User: A tyrosine near the end of my target's chain sits where both halves of my antibody Fv meet it. The target is a putative monooxygenase from Roseisalinus antarcticus.

Target sequence: MEQPVEQRLVAKITAVPGKEAELGQMLTRLVTDTRSEEGCLRYDLYQDPDDAGTWIFVENWASYEIWQKHVNGPGFQAFKKAIVGIAATGPYKFDDFA

Starting antibody: VH: QVQLVQSGAEVKETGESLNISCKVSGNGSTHYWVSWVRQMPGNGLEWMGRIHLYESVTNYRPSFQGHVTISADKSTSTAYLQWRSLKASDTAMYYCARSLRIYIFDDDVINTLGIWGQGTMVTVSS VL: EIVMTQSPLTLPVTPGAPASISCRSSQSLQLSNGDNALDWYLQKPGQSPQLLIYLASQRASGVPDRFSGSGSGTDFTLKISRVEAEDVGVYYCMQNYHGYDFGQGTRLEIK

The predicted pose of the binder on its target:
Amino acid sequence: MEQPVEQRLVAKITAVPGKEAELGQMLTRLVTDTRSEEGCLRYDLYQDPDDAGTWIFVENWASYEIWQKHVNGPGFQAFKKAIVGIAATGPYKFDDFA
Amino acid sequence: QVQLVQSGAEVKETGESLNISCKVSGNGSTHYWVSWVRQMPGNGLEWMGRIHLYESVTNYRPSFQGHVTISADKSTSTAYLQWRSLKASDTAMYYCARSLRIYIFDDDVINTLGIWGQGTMVTVSS
Amino acid sequence: EIVMTQSPLTLPVTPGAPASISCRSSQSLQLSNGDNALDWYLQKPGQSPQLLIYLASQRASGVPDRFSGSGSGTDFTLKISRVEAEDVGVYYCMQNYHGYDFGQGTRLEIK
């Protein structure tokens, strides 16, 4: 078992055309709820300056296992269901920046 | 940034052994695969196999299983492709490629070949 | 093993004209969420391959927006809206649904 290291991620999600504002509101609520979770070190939302329908998350979690608890937790799972028909693509999460 | 640097070109004879390398530098992740891809002269790309550099787990295309060995040294972030006994049909360009791992819905993980080495030309004469 | 079939195998294009490359898989590449496990790669003359498109339709970082991918299931298309000289090379589709299999390649040429 490895020593605990921070799990860093970038995530990308794109709205269905015409659903940009609705997705944005849902993402803002997700940020608020997620920042209160144990082991969430950073959870910041940015809108793509070249595409108003695309948002980027920057995430830091205390460990991979804590991040997995978040992904598998009831809050994020409820979010995944809620964005059906609202998000066109994603969320895609990348743990590697090249 | 992330770079993959491969060892130099090789000119060998049938029956000789060979070990070529792929060093990964500039990496911030511990969860990535290195793939080996063969391109025979005048032909397309053919995936040979991959290794998870940290875990040393390997997956091979069945047609390459037993014909080559893929290994890694995590202390130097280097993957290797090895032959015990080269054949003339092993003449090819060999690329390494590092995965970009994408997590998507329903816990699916997709690994693309996002970063490529410069290639190692291997020429085997009888 | 999934058989990946590209057409055409050679594609001569007038500079500035659009180009379209087809890729067909022997089985569905669709994931449970509806995304498709298909990449497109370009190998320019004398160079290593480079990733262009992942998940059938997502452009890799730094890829110009004249490149677009589409398709689902077994039928996929790469389009270049306006071919430039730097686009010359061999284009490969690759499935990463189960293992990795490349198509045979499409050589794009300027005529």

What surrounds that tyrosine?

Reply: It is Tyr92, on a strand that continues through Lys93, Phe94 and Asp95. The heavy chain's CDR-H3 loop lies along this strand, while the light chain touches Tyr92 and Phe94. All structures and binding outcomes here are computational estimates, and none has been measured. H: and L: mark the antibody's heavy and light chains, target residues have no prefix, and numbering is sequential along each chain.

User: What is the expected binding outcome of L:leucine 55 to alanine?

Reply: Probably diminished binding, so the starting design remains the parent sequence, the best so far, on which each round builds. L:Leu55 in CDR-L2 rests against Tyr92. Alanine may be too short to reach the ring, though the variant has no reliable pose to show this.

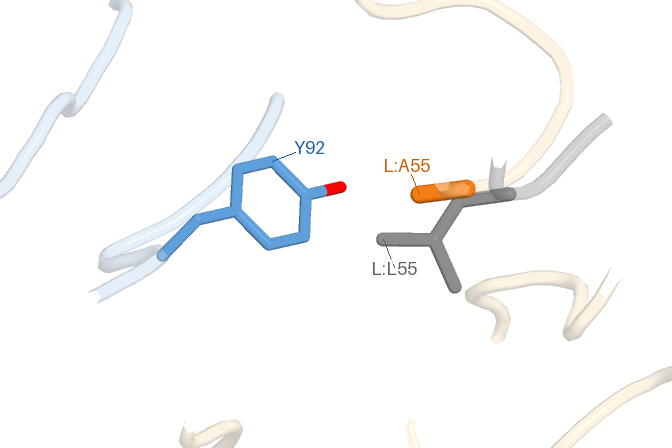
L:leucine 55 to alanine beside Tyr92, with the old side chain gray, the new one orange and the target's residues blue. Each close-up shows one of several predicted models, with close polar atoms joined by dashes; some don't hold up in repeat predictions, and the text doesn't count them.

User: Would ordering H:isoleucine 102 to serine give me a better predicted binder?

Reply: No, a far worse one is predicted, and the swap is dropped. H:Ile102 in CDR-H3 lies against Phe94, and the serine variant cannot be placed with confidence. A small polar side chain is presumably a poor cover for that aromatic ring.

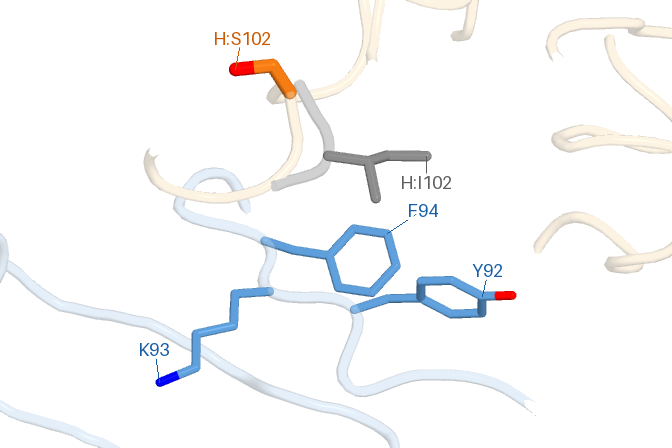
H:isoleucine 102 to serine near Tyr92, Lys93 and Phe94, with the variant laid onto the earlier pose.

User: Do H:serine 29 to tyrosine and H:arginine 101 to asparagine together weaken or strengthen the modelled grip?

Reply: They strengthen it in the prediction, and both enter the parent sequence. In CDR-H1, serine touches only Asp96, whereas tyrosine also reaches Val5 and hydrogen-bonds to Gln7 and Asp95. In CDR-H3, arginine merely grazes the strand, whereas asparagine bonds to Asp95 through both backbone and side chain. Either set of new bonds could explain the gain.

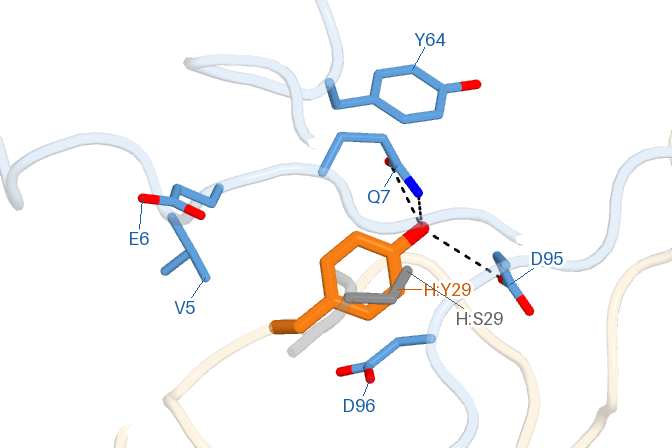
H:serine 29 to tyrosine near Val5, Gln7, Asp95 and Asp96, with the old binder laid onto the new pose.

User: Would H:glycine 28 to tyrosine with H:arginine 98 to tyrosine tighten or loosen the predicted grip?

Reply: Loosen it greatly, by the prediction, so neither is kept. H:Gly28 only brushes Val5, while H:Arg98 hydrogen-bonds to the backbone of Asp96. No dependable pose emerges, so the cost could lie in losing that bond or in accommodating the bulky rings.

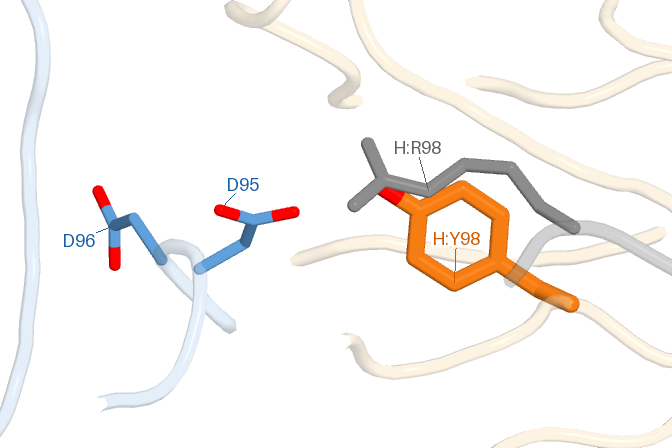
H:arginine 98 to tyrosine beside Asp95 and Asp96.

User: Does H:tyrosine 103 to leucine reduce the computed affinity?

Reply: Yes, computed affinity seems to decrease, and tyrosine stays. Its ring in CDR-H3 lies against Trp67, Lys93 and Asp95. Leucine keeps the Trp67 contact and the backbone bond with Lys93 but loses the other packing, while H:Tyr29 picks up Tyr64. The broad ring probably fills this space better.

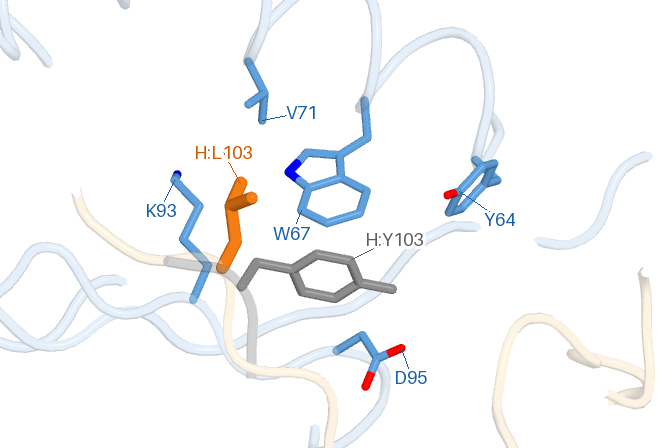
H:tyrosine 103 to leucine among Tyr64, Trp67, Lys93 and Asp95.

User: What is the expected outcome of H:arginine 98 to glutamine with H:isoleucine 104 to valine?

Reply: Binding is expected to be greatly diminished, so the parent sequence stands. Both swaps shorten CDR-H3 side chains, one that reaches the Asp96 backbone and one that rests on Tyr92. Lost reach is plausible, but the modelled complex is too uncertain to say which matters.

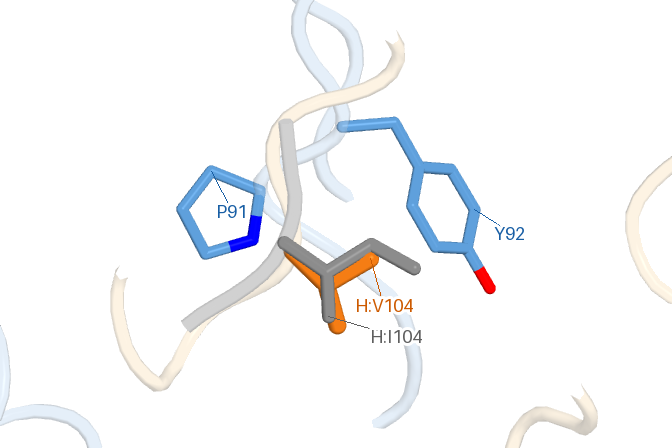
H:isoleucine 104 to valine beside Pro91 and Tyr92.

User: Would ordering H:isoleucine 102 to aspartate give me a better predicted binder?

Reply: No, it is predicted to be far worse and is set aside. Isoleucine touches both Tyr92 and Phe94 in this parent sequence, and the variant finds no convincing pose. Burying a charge against those rings would be costly. Together with the serine result, this suggests the position needs a nonpolar side chain.

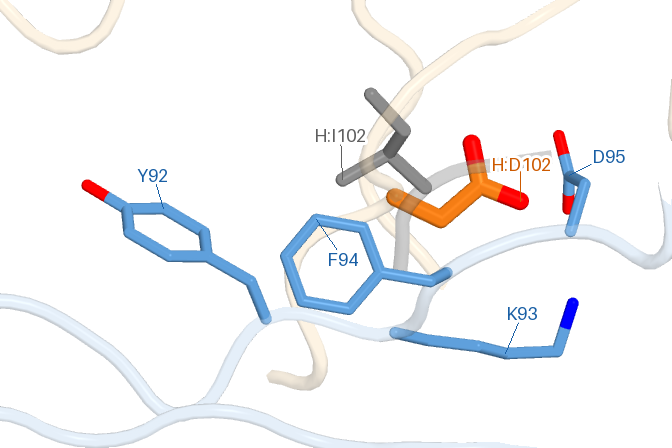
H:isoleucine 102 to aspartate beside the strand from Tyr92 to Asp95.

User: Does H:isoleucine 104 to leucine weaken or strengthen the modelled grip?

Reply: It strengthens the modelled grip, and leucine is carried forward. Both isomers touch Tyr92, but now H:Phe105 gains a backbone hydrogen bond to Lys80, and H:Asp107 forms a salt bridge with that same helix residue. H:Tyr29 loses its packing against Asp95. Moving the side chain's branch away from the backbone may let the loop settle toward the helix.

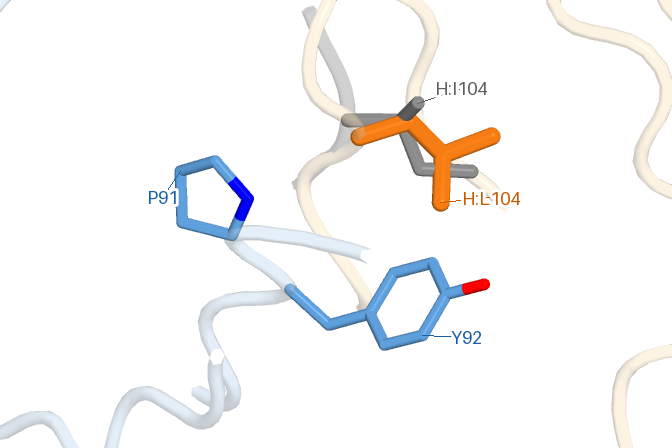
H:isoleucine 104 to leucine beside Pro91 and Tyr92.

User: Would H:tyrosine 29 to asparagine with H:leucine 104 to isoleucine tighten or loosen the predicted grip?

Reply: A sharp loosening is predicted, so both are discarded. Asparagine still touches Gln7 and bonds to the Arg8 backbone, but it gives up the Gln7 hydrogen bond and leaves Val5 to H:Thr30. Isoleucine still meets Tyr92, yet it reverses the previous round's favorable swap, so both may contribute.

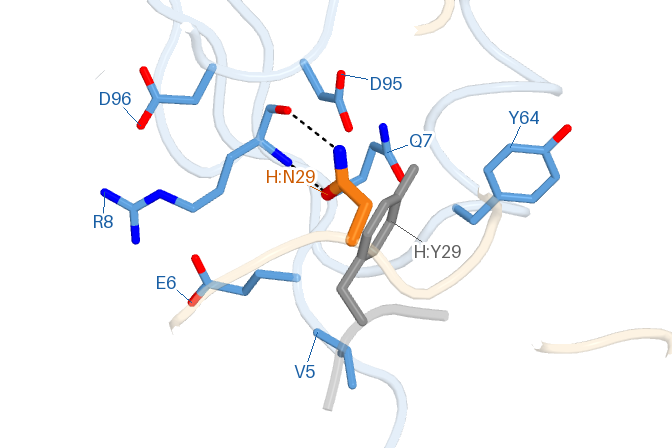
H:tyrosine 29 to asparagine near Val5, Gln7 and Arg8.

User: Does H:asparagine 101 to methionine with L:tyrosine 54 to aspartate reduce the computed affinity?

Reply: Yes, computed affinity seems to fall steeply, and neither is retained. Methionine cannot reproduce asparagine's side-chain bond to Asp95, and aspartate puts a charge where the framework residue L:Tyr54 meets Phe94. Both explanations are inferences, since the variant lacks a trustworthy pose.

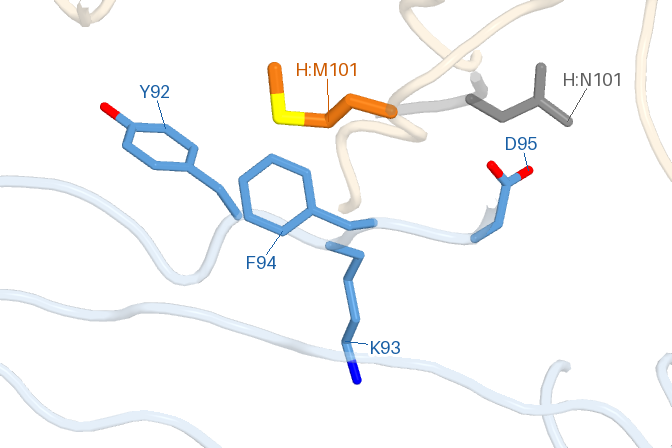
H:asparagine 101 to methionine beside Lys93, Phe94 and Asp95.

User: What is the expected outcome of H:leucine 100 to glutamine with L:tyrosine 54 to isoleucine?

Reply: Improved binding is expected, and both join the parent sequence. H:Leu100 in CDR-H3 touches Phe94 and Phe97, while glutamine keeps only Phe97. L:Ile54 preserves the tyrosine's nonpolar contact with Phe94. These contacts do not explain the gain.

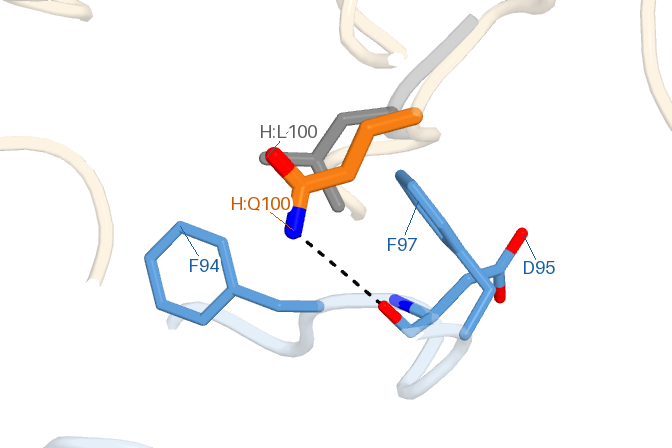
H:leucine 100 to glutamine near Phe94, Asp95 and Phe97.

User: Would ordering H:tyrosine 103 to valine with H:aspartate 107 to tryptophan give me a better predicted binder?

Reply: No, a far worse one is predicted, so the parent sequence holds. H:Tyr103 nestles among Leu9, Trp67, Lys93 and Asp95, and H:Asp107 pairs with Lys80. The variant's placement is uncertain, but valine probably underfills the tyrosine's space, and tryptophan cannot form a salt bridge.

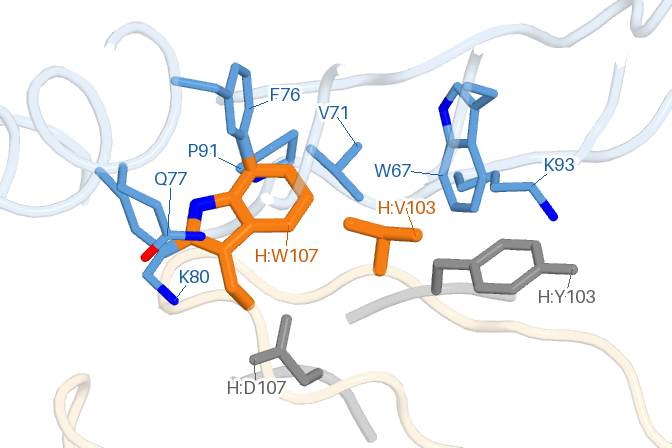
H:tyrosine 103 to valine and H:aspartate 107 to tryptophan near Trp67, Lys80 and Lys93.

User: Do H:isoleucine 102 to valine and H:glycine 114 to arginine weaken or strengthen the modelled grip?

Reply: They strengthen it in the prediction, and both are adopted. Valine stays nonpolar and keeps the Phe94 contact. H:Gly114 in CDR-H3 has no lasting contact with the target, whereas arginine's long side chain reaches Phe97. H:Gln100 also gains Phe94. This round alone cannot divide the credit.

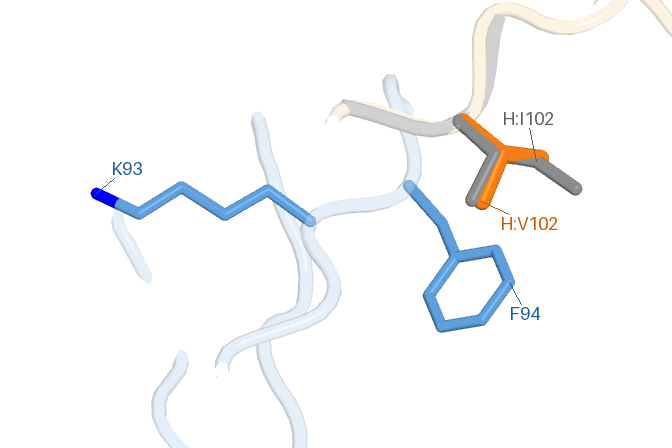
H:isoleucine 102 to valine beside Lys93 and Phe94.

User: Would H:leucine 104 to isoleucine with L:isoleucine 54 to tyrosine tighten or loosen the predicted grip?

Reply: Loosen it greatly, by the prediction, so neither reversal is kept. The two positions still touch Tyr92 and Phe94 respectively, but H:Phe105 loses its backbone bond to Lys80 and its contact with Gly90. That fits the idea that leucine helps position the loop, although the light-chain swap may share the blame.

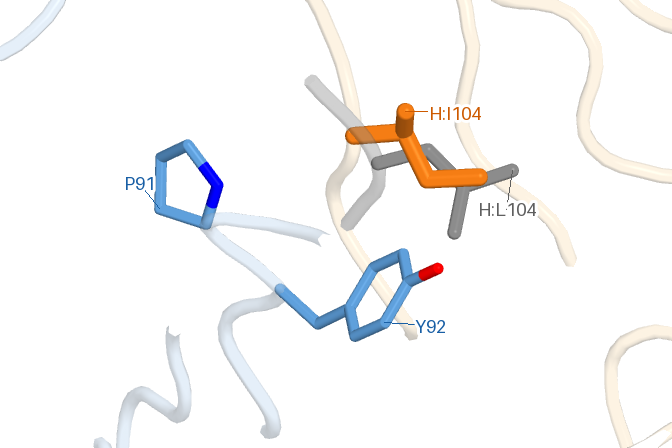
H:leucine 104 to isoleucine beside Pro91 and Tyr92.

User: Does L:leucine 55 to tryptophan with L:glutamine 58 to leucine reduce the computed affinity?

Reply: Yes, computed affinity seems to drop sharply, and the pair is rejected. Tryptophan keeps Tyr92 and adds Phe94, but H:Gln100 and L:Ile54 both lose Phe94, and H:Gln100 loses its bond to the Asp95 backbone. L:Gln58 skims both rings, while its replacement makes no consistent contact. The large tryptophan may be displacing useful neighbors.

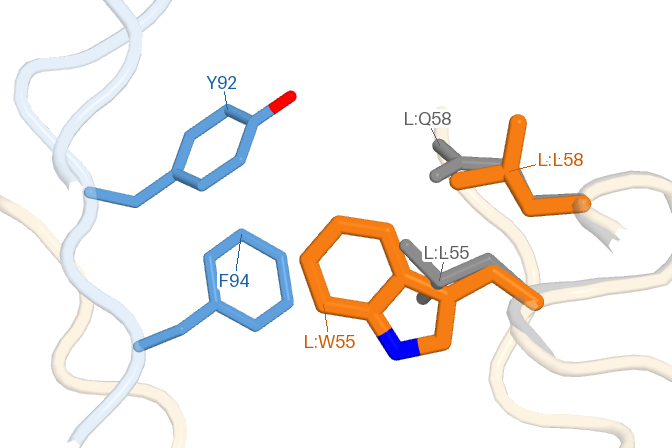
L:leucine 55 to tryptophan and L:glutamine 58 to leucine near Tyr92 and Phe94, with the old binder laid onto the new pose.

User: What is the expected outcome of H:arginine 114 to glycine?

Reply: Much weaker binding is expected, so arginine stays. Its Phe97 contact disappears, along with hydrogen bonds from H:Tyr29 and the H:Asn101 backbone to Asp95, and from H:Tyr54 to Glu65. This round isolates the arginine, suggesting that it steadies the wider interface and drives the gain seen when it arrives with H:Val102.

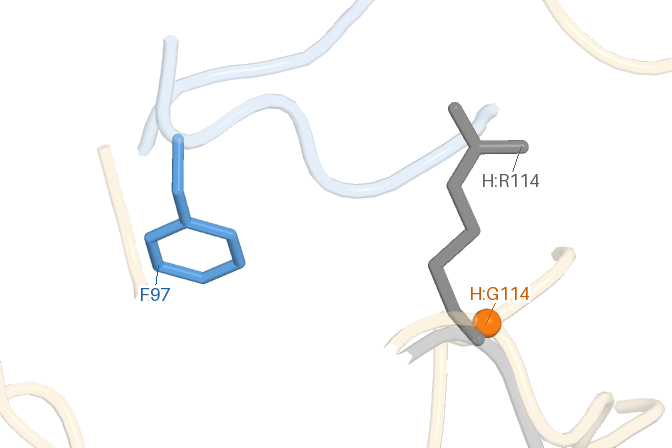
H:arginine 114 to glycine beside Phe97.

User: Would ordering H:tyrosine 29 to leucine with H:serine 99 to phenylalanine give me a better predicted binder?

Reply: No, the prediction is far worse, and the parent sequence is unchanged. Leucine only grazes Val5 and lacks tyrosine's bonds to Gln7 and Asp95. Phenylalanine in CDR-H3 trades serine's faint touch on Phe97 for one on Asp96, and H:Tyr54 loses its bond to Glu65. The pair seems to give up polar contacts for little new packing.

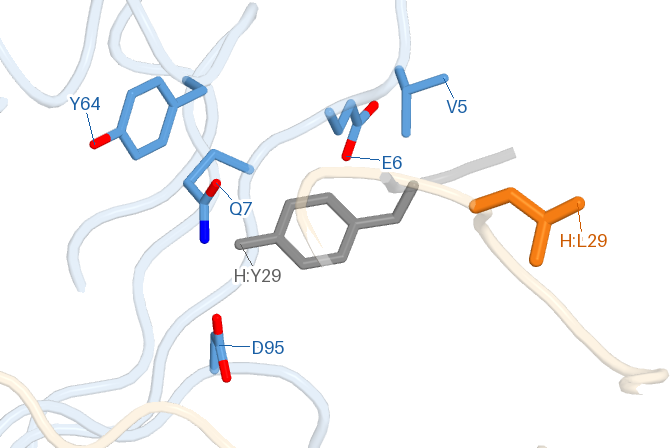
H:tyrosine 29 to leucine near Val5, Gln7 and Asp95.

User: Do H:tyrosine 29 to tryptophan and L:leucine 55 to tyrosine weaken or strengthen the modelled grip?

Reply: They weaken the modelled grip severely, and neither is carried forward. Tryptophan lacks the hydroxyl that tyrosine offers near Gln7 and Asp95, and a ring replacing L:Leu55 might crowd Tyr92. Without a credible pose, the cause stays open.

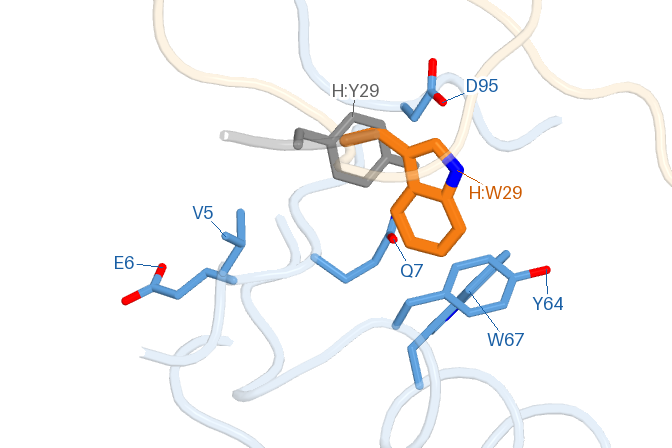
H:tyrosine 29 to tryptophan near Val5, Gln7 and Asp95, with the variant laid onto the earlier pose.

User: Which design comes out best, and what does this target want?

Reply: The best carries H:Tyr29, H:Gln100, H:Asn101, H:Val102, H:Leu104, H:Arg114 and L:Ile54. It is predicted to bind far better than the start, with a confidently modelled interface.

Its sequence: VH: QVQLVQSGAEVKETGESLNISCKVSGNGYTHYWVSWVRQMPGNGLEWMGRIHLYESVTNYRPSFQGHVTISADKSTSTAYLQWRSLKASDTAMYYCARSQNVYLFDDDVINTLRIWGQGTMVTVSS VL: EIVMTQSPLTLPVTPGAPASISCRSSQSLQLSNGDNALDWYLQKPGQSPQLLIILASQRASGVPDRFSGSGSGTDFTLKISRVEAEDVGVYYCMQNYHGYDFGQGTRLEIK

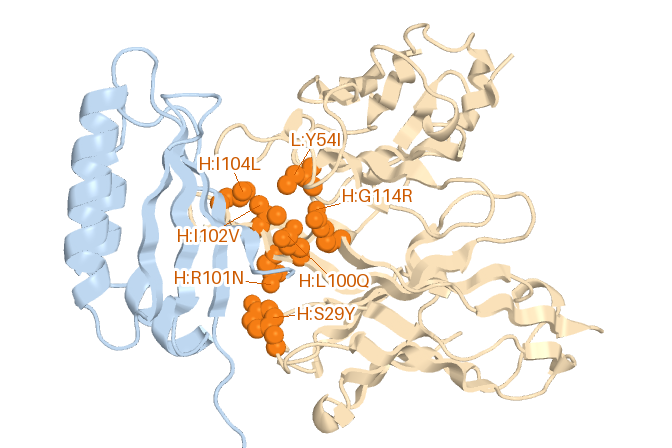
The whole final complex, with the target pale blue, the binder pale orange and the side chains that differ from the start as orange spheres.

The predictions favor a CDR-H3 that pairs its backbone with the target's strand, through H:Asn101 at Asp95 and H:Tyr103 at Lys93. They favor medium-sized nonpolar side chains over that strand's rings: H:Val102 and L:Ile54 on Phe94, and H:Leu104 and L:Leu55 on Tyr92. Shape counts too, since H:Leu104 outperforms its isomer.

Around this core, they favor the broad ring of H:Tyr103 against Trp67, the long reach of H:Arg114 to Phe97, and hydrogen-bonding side chains at H:Tyr29 and H:Asn101. H:Phe105 and H:Asp107 meet the helix at Lys80, and L:Asp35 bonds to Tyr92, though no round tests those alone.

They disfavor small polar or acidic replacements for H:Val102, and shrinking H:Tyr103, H:Arg114 or L:Leu55. Replacing H:Tyr29 or H:Arg98, or putting an aromatic ring in place of L:Leu55, also looks best avoided, although that evidence comes only from paired swaps.